# Interface mutations in a minibinder against a Herbaspirillum gamma-glutamylcyclotransferase family protein

The target is a gamma-glutamylcyclotransferase family protein from Herbaspirillum.

Target sequence: MRRCRPCRRPPSACLNSPPLRTATVSIVVRTEAGAGLPWVFVYGTLKRGQSNVQVMAGARFAAPALSVQPWRLVALRHYPALVREAGPARIAGELWEVPEAMMAMLDRFEEVPALYTRHEIEVECLAADEAGSLAAGARLPAHTYFMPAAQAAAGRELLTGAWPA

Starting binder sequence: MLKEKVKKLMEEIEELLSKLSGEEYRKEKRELKKIYFFFEIAEWFAKENGEEEAKKKYEKMIEKEEKDLIKLAKKVEKELKEDE

Predicted complex (target, then binder):
Amino acid sequence: MRRCRPCRRPPSACLNSPPLRTATVSIVVRTEAGAGLPWVFVYGTLKRGQSNVQVMAGARFAAPALSVQPWRLVALRHYPALVREAGPARIAGELWEVPEAMMAMLDRFEEVPALYTRHEIEVECLAADEAGSLAAGARLPAHTYFMPAAQAAAGRELLTGAWPA
Amino acid sequence: MLKEKVKKLMEEIEELLSKLSGEEYRKEKRELKKIYFFFEIAEWFAKENGEEEAKKKYEKMIEKEEKDLIKLAKKVEKELKEDE
Repeated sequence: MRRCRPCRRPPSACLNSPPLRTATVSIVVRTEAGAGLPWVFVYGTLKRGQSNVQVMAGARFAAPALSVQPWRLVALRHYPALVREAGPARIAGELWEVPEAMMAMLDRFEEVPALYTRHEIEVECLAADEAGSLAAGARLPAHTYFMPAAQAAAGRELLTGAWPA
Repeated sequence: MLKEKVKKLMEEIEELLSKLSGEEYRKEKRELKKIYFFFEIAEWFAKENGEEEAKKKYEKMIEKEEKDLIKLAKKVEKELKEDE
């Protein structure tokens, strides 16, 4: 029987200093031993062929992907924003394998938490990746970046779930 | 490996942009941020994997970002002169 406090700390808050406790918080390092590198789903300017793809220079493109759930996507003047609300379409994007050390760099680039927040969503791969890590149709959690609804309010709805439209 | 000349140029552009206000310079500030971020990643990769591996992986991107930085510097200088 394990230690019995499985919810000892919130998942997303395991990187900050806890709330409440204590020492042996097993979150000292996000080395989830052998779990592989973080997956990130990108749907906007970080995609291949888009204006900020150089930000992904330390990561590996794996496969085109689609969010499992439909979300609200809007177009702002120069980039899209995903809003954490149900929407009309599954979101089209790309799945990337990102070194753990690079996750903090990406958060700074996306100005987390002031401009975007990072959360996991389920995504579906649309092709196998070259490394053989993913099969077409595979579903897995991946980090992605959401903009608060108030900041995204001026955006034009992207009813197809794809950017650029 | 980030060249000292490139590092100084990025710092000079950043200082010039900090003197500018208004939304019309937001694009230039964002472009500089992207260039800084790329070089931060490239240096991290070089520390982890060695300079030869970093050169193999990033050579074309380094050349592109250096050219983009020079282009940004010329644009900012021109805009500052036009404000006079």

The target site combines helical residues, including Gln54, Val55, Met102, Met105, Arg108 and Phe109, with loop residues such as Thr45, Asn52, Ala57, His78, Tyr79 and Glu111. The binder has 84 residues and three helices. Each step introduces one or more mutations into the baseline, the best design so far, and is compared with it. All structures and outcomes described here are predicted by computation, and none has been checked by experiment.

## The middle of helix 2 and neighbouring helix 3

Step 1 combines R30L and F37Y in helix 2 with K57Y in helix 3, and computed binding is essentially unchanged. Neither the starting design nor the variant can be placed reliably on the target, so there are no contacts to interpret. The starting design remains the baseline.

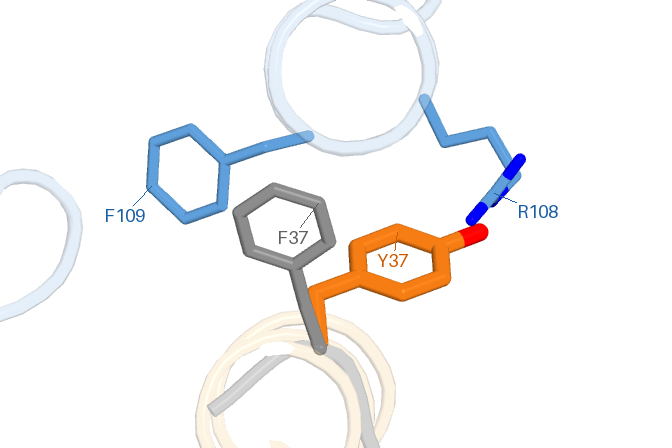
Binder mutation F37Y near target Arg108 and Phe109, with the old binder overlaid on the new pose (old side chain gray, new side chain orange, target residues blue). Dashes in these pictures mark polar contacts in a single prediction; the text goes by what most predictions agree on, which may be fewer bonds.

Step 2, I41K in helix 2, is predicted to weaken binding. A branched hydrophobic side chain becomes long and charged, which may remove useful nonpolar surface, although the binding mode is still uncertain. The mutation is dropped.

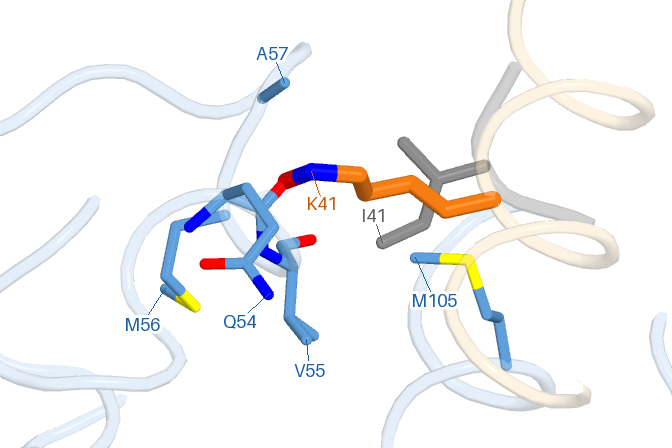
I41K with target Gln54, Val55, Met56, Ala57 and Met105, the old binder overlaid on the new pose.

Step 3 places R30E, K33Q and E40V along helix 2, and predicted affinity is lower. Together they make the helix more negative, but without a dependable model of the complex the loss cannot be traced to any one of them. None is kept.

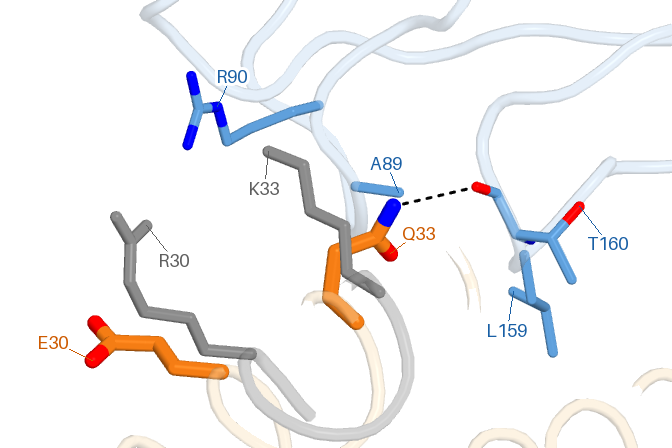
K33Q and R30E with target Ala89, Arg90, Leu159 and Thr160, the old binder overlaid on the new pose.

In step 4, with K34N in helix 2 and Y58H and E65H in helix 3, computed binding goes down. The binder still has no well-defined position, so contacts offer no explanation, and the baseline stands.

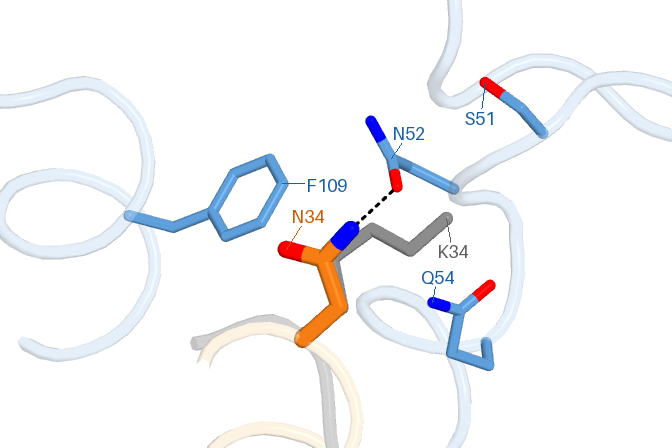
K34N beside target Ser51, Asn52, Gln54 and Phe109.

Step 5 introduces K34G alone, and predicted affinity is far higher. The complex is now modelled with confidence, and binder Gly34 lies in light contact with target Asn52, Gln54, Val55 and Phe109. Because glycine has no side chain, the likely benefit is clearance: lysine may have kept helix 2 from settling against the target. The asparagine of step 4 could also have been too large, though the accompanying mutations cloud that comparison. K34G enters the baseline.

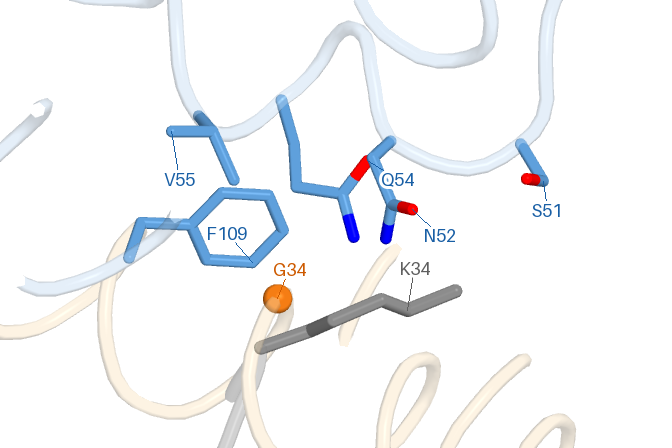
K34G among target Ser51, Asn52, Gln54, Val55 and Phe109.

The step 6 variant, M61V in helix 3, is predicted to bind worse. Binder Met61 rests against target Gln54 and Ala57, whereas valine only grazes Gln54. The short, branched side chain probably cannot span a gap that flexible methionine fills, and Met61 is retained.

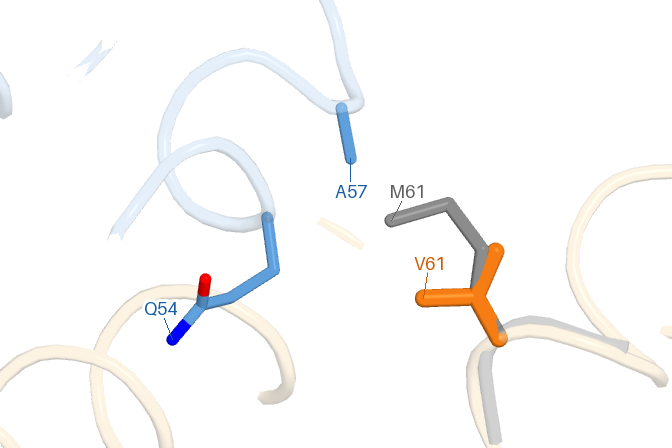
M61V opposite target Gln54 and Ala57.

## The early turns of helix 2 and the target loops

Step 7, K29Y, is predicted to strengthen binding. Binder Lys29 has no persistent target contact, while the tyrosine brushes target Glu111. Farther along the helix, binder Trp44 gains packing against target Met105. So light a local contact hardly explains the gain, which may instead reflect better seating of the helix as a whole. K29Y is carried forward.

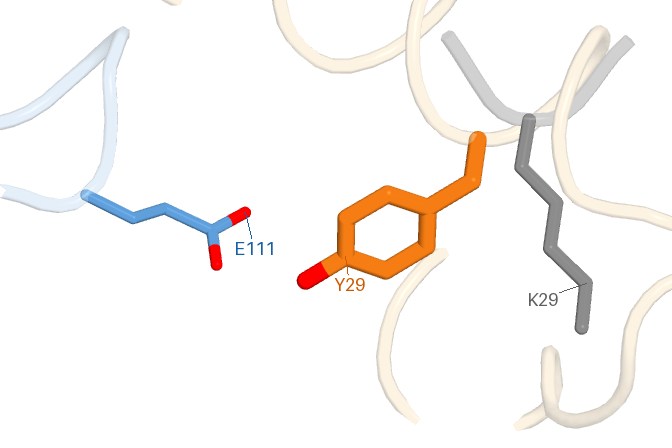
K29Y near target Glu111.

Step 8, R30N, leaves predicted affinity about where it was. Binder Arg30 hydrogen-bonds to target Thr45, makes a backbone hydrogen bond with Asn52 and lies against Tyr79 and Phe109. Asparagine only skims target Asn52 and Tyr79, but the binder shifts and its Ile41 meets target Met102. This new hydrophobic contact may offset the losses. The baseline is unchanged.

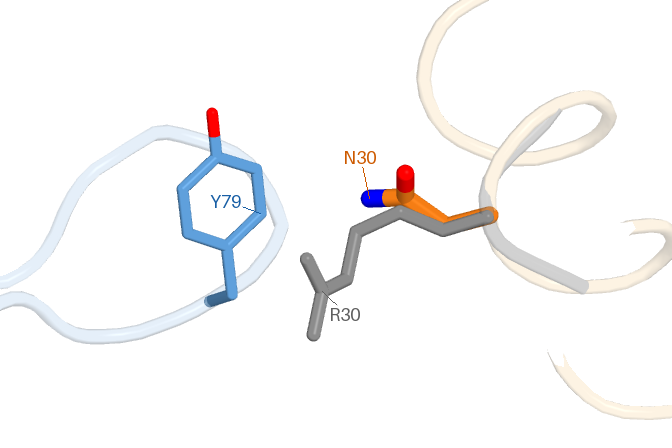
R30N beside target Tyr79, the old binder overlaid on the new pose.

With R30Q in step 9, computed binding again holds level. Glutamine preserves the packing against target Tyr79 without the arginine's hydrogen bonds, and a shift once more brings binder Ile41 onto target Met102. Arg30 stays, although its many contacts appear replaceable.

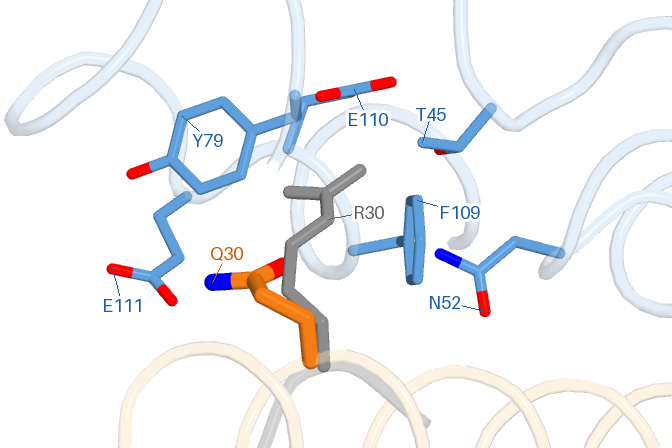
R30Q with target Thr45, Asn52, Tyr79, Phe109, Glu110 and Glu111.

## The adjoining faces of helices 2 and 3

Step 10 combines K33V, I41N and E65T, and computed binding goes down sharply. In the baseline, binder Lys33 forms a salt bridge with target Glu111, lies along Phe109 and hydrogen-bonds to that residue's backbone. Binder Ile41 covers target Val55, and binder Glu65 leans on target Gln54. The variant can no longer be positioned reliably. Valine lacks lysine's reach and charge, asparagine puts a polar amide at a hydrophobic contact, and threonine is shorter than glutamate. Any of these could contribute, and all are discarded.

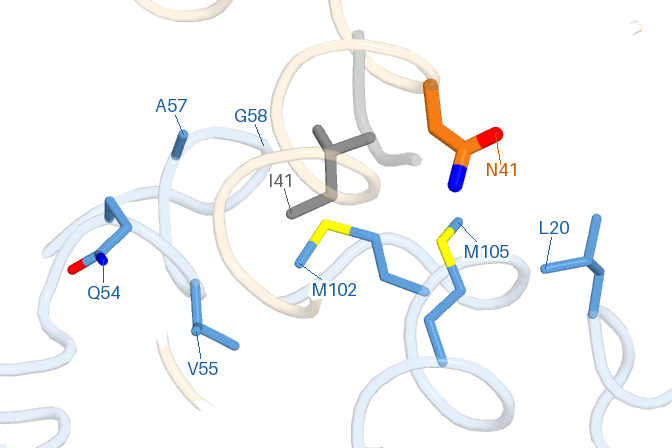
I41N with target residues including Val55, Met102 and Met105, the variant overlaid on the earlier design's pose.

The step 11 variant carries K27T, F38Y and Y58A and is predicted to bind far worse. Binder Thr27 still contacts target His78. Binder Tyr38 keeps the phenylalanine's packing against target Gln54 and Ala57 and adds a hydrogen bond to the backbone of target Ser26, while binder Ala58 loses the tyrosine's faint contact with target Ala57 and Gly58.

The binder also moves: its Met61 and Glu65 no longer pack against target Gln54, its Glu23 meets target Leu76, and its Glu14 presses against the like-charged target Glu111. Lost packing and charge repulsion plausibly outweigh the new contacts, but no single mutation can be blamed. The set is not kept.

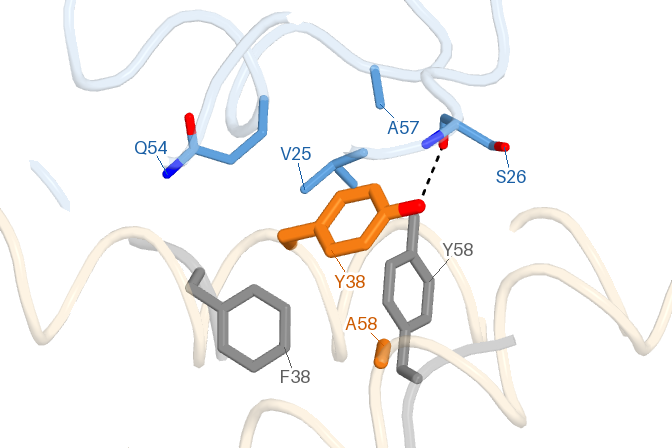
F38Y and Y58A with target Val25, Ser26, Gln54 and Ala57, the old binder overlaid on the new pose.

Step 12 brings together E11K in helix 1 and R26E and A42M in helix 2, and computed binding goes up. Position 11 makes no lasting target contact with either side chain. Binder Arg26 lies against target His78 and Tyr79, and its replacement keeps the His78 contact while hydrogen-bonding to Tyr79, a natural pairing of carboxylate and hydroxyl. Binder Met42 just reaches target Ala57, where alanine has no stable contact.

As the pose adjusts, binder Ile41 and Trp44 gain packing against target Met102, binder Tyr58 hydrogen-bonds to the backbone of target Gly58, and binder Arg30 loses its packing against target Phe109. Fuller coverage of the hydrophobic surface may contribute, but the mutations' effects cannot be separated. All three join the baseline.

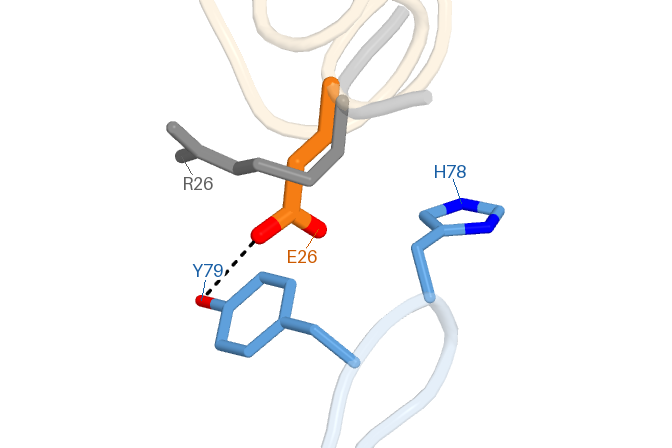
R26E beside target His78 and Tyr79.

Step 13, Y58F in helix 3, has little effect on predicted affinity. Removing the hydroxyl eliminates the hydrogen bond to target Gly58, and the ring settles against target Ala57 instead. In the shifted pose, binder Phe37 also loses its packing against target Met105. The hydrogen bond seems dispensable when an aromatic ring remains, and the baseline keeps Tyr58.

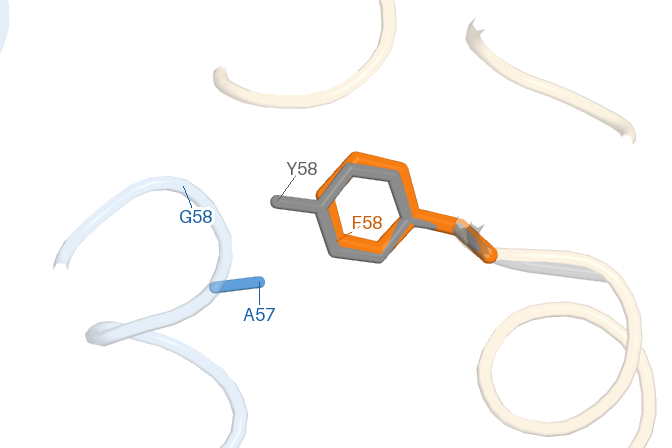
Y58F near target Ala57 and Gly58, the old binder overlaid on the new pose.

## The His78 side of the site and the binder scaffold

Step 14 makes one mutation in each helix, K7Y, K27D and V76I, and the variant is predicted to bind about as well as the baseline. Positions 7 and 76 form no persistent target contact before or after. Binder Lys27 rests against target His78, whereas aspartate hydrogen-bonds to it. With the accompanying shift, binder Tyr29 gains a hydrogen bond to target Glu111, and binder Arg30 meets His78 but loses its bond to target Thr45. Binder Glu26 loses its bond to target Tyr79, and binder Phe37 its packing against target Met105. These exchanges apparently cancel, and the mutations are not adopted.

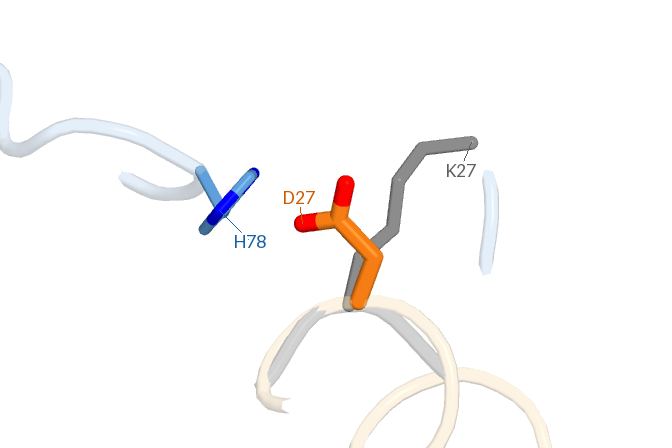
K27D beside target His78, the old binder overlaid on the new pose.

Step 15 applies R30N to the current baseline, with no appreciable change in computed binding. The pose shifts, and asparagine maintains packing against target Tyr79 while giving up the hydrogen bond to Thr45. As in steps 8 and 9, a smaller polar residue is tolerated, but Arg30 remains.

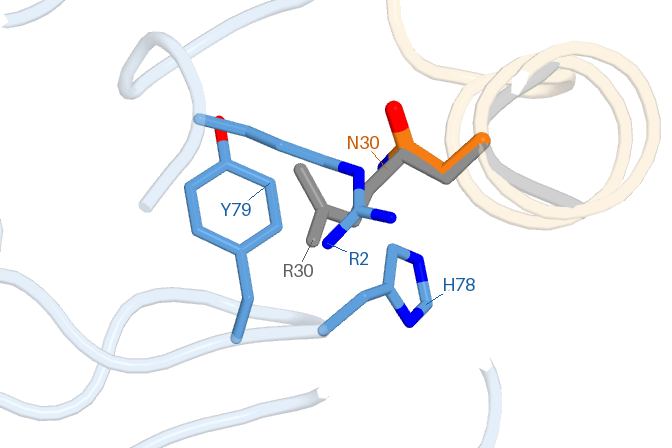
R30N with target Arg2, His78 and Tyr79, the old binder overlaid on the new pose.

In step 16, V76I alone gives a similar predicted affinity. Neither side chain at this helix 3 position engages the target consistently, which fits the neutral result of a conservative exchange. Valine is retained.

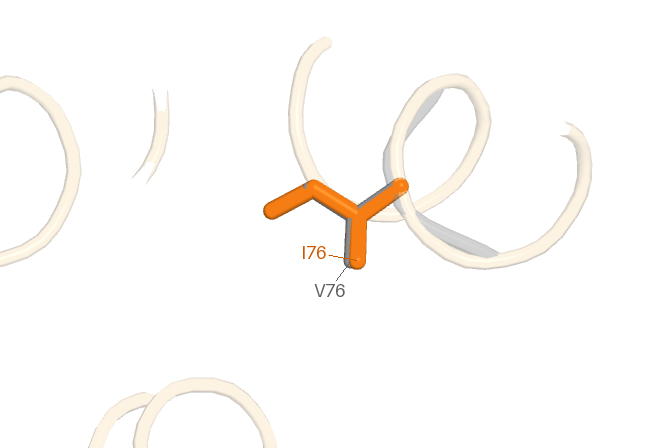
V76I, with the old binder overlaid on the new pose and no target residue close enough to draw.

Step 17, S21E in the loop between helices 1 and 2, is predicted to leave binding much the same. Neither serine nor glutamate holds a target contact, so the added charge has no evident partner there. The baseline stands.

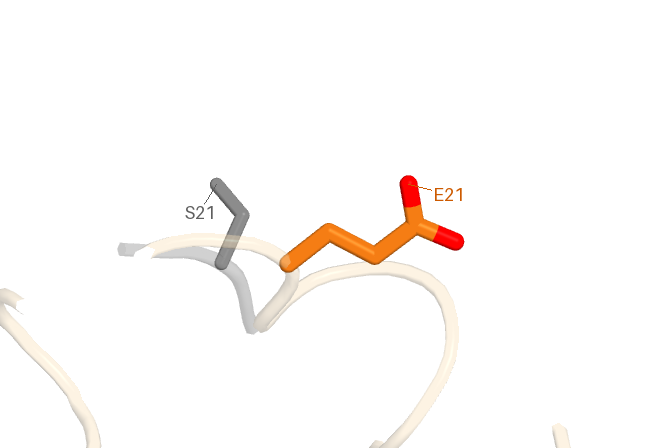
S21E, with no target residue close enough to draw.

Step 18 introduces K27D alone, and computed binding scarcely moves. The aspartate keeps the lysine's packing against target His78, adds a hydrogen bond to it and forms a salt bridge with target Arg77. However, the binder shifts and its Arg30 loses the hydrogen bond to target Thr45. New polar contacts must also repay the cost of displacing water, which may limit their value here. The mutation is not kept.

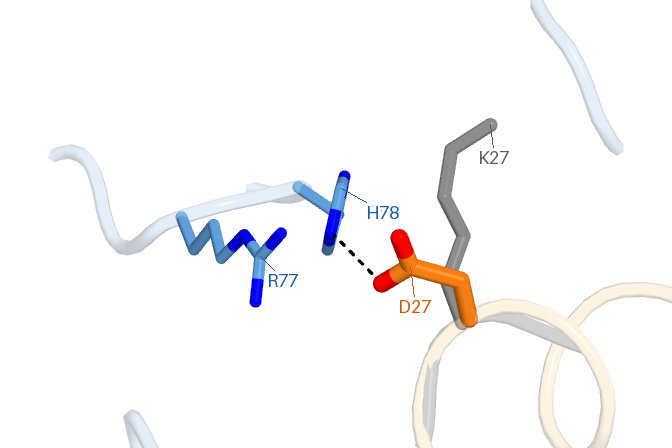
K27D with target Arg77 and His78, the old binder overlaid on the new pose.

## The interface as a whole

The best design is the baseline established in step 12. It carries E11K, R26E, K29Y, K34G and A42M, has a confidently modelled interface, and is predicted to bind far better than the starting design.

Final binder sequence: MLKEKVKKLMKEIEELLSKLSGEEYEKEYRELKGIYFFFEIMEWFAKENGEEEAKKKYEKMIEKEEKDLIKLAKKVEKELKEDE

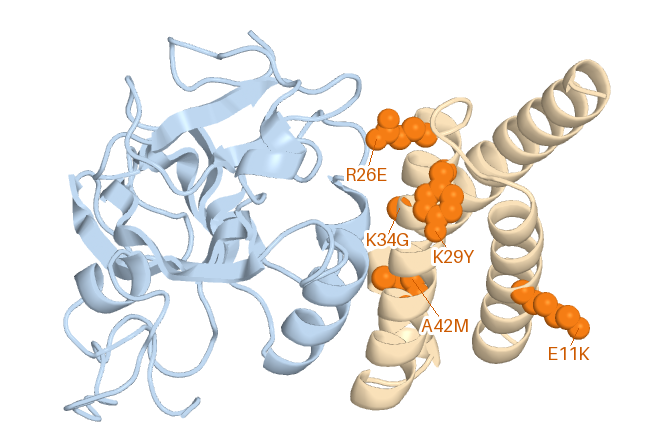
The whole final complex, with the target in pale blue, the binder in pale orange and the side chains that differ from the start as orange spheres.

The predictions favor a binder whose helix 2 lies close against the target, with glycine at position 34 as the clearest single preference. Next to it, aromatic and aliphatic side chains, binder Phe37, Ile41 and Trp44, cover the hydrophobic surface formed by target Val55, Met102, Met105 and Phe109. Complementary charges flank this patch, with binder Lys33 pairing with target Glu111 and binder Glu40 with target Arg108, although neither pair is tested in isolation. Binder Phe38, Met61 and Glu65 gather around target Gln54, and the longer methionine is preferred over valine at position 61.

Toward the target loops, the predictions favor tyrosine over lysine at binder position 29, and glutamate at 26 as part of a combined change. They accept lysine or aspartate at 27, arginine, asparagine or glutamine at 30, and tyrosine or phenylalanine at 58, so an extra hydrogen bond or salt bridge there need not raise predicted affinity. They argue against a bulky residue at 34, a charged or probably any polar residue at 41, a short side chain at 61, and combinations that remove Lys33 or bring an acidic binder residue against target Glu111.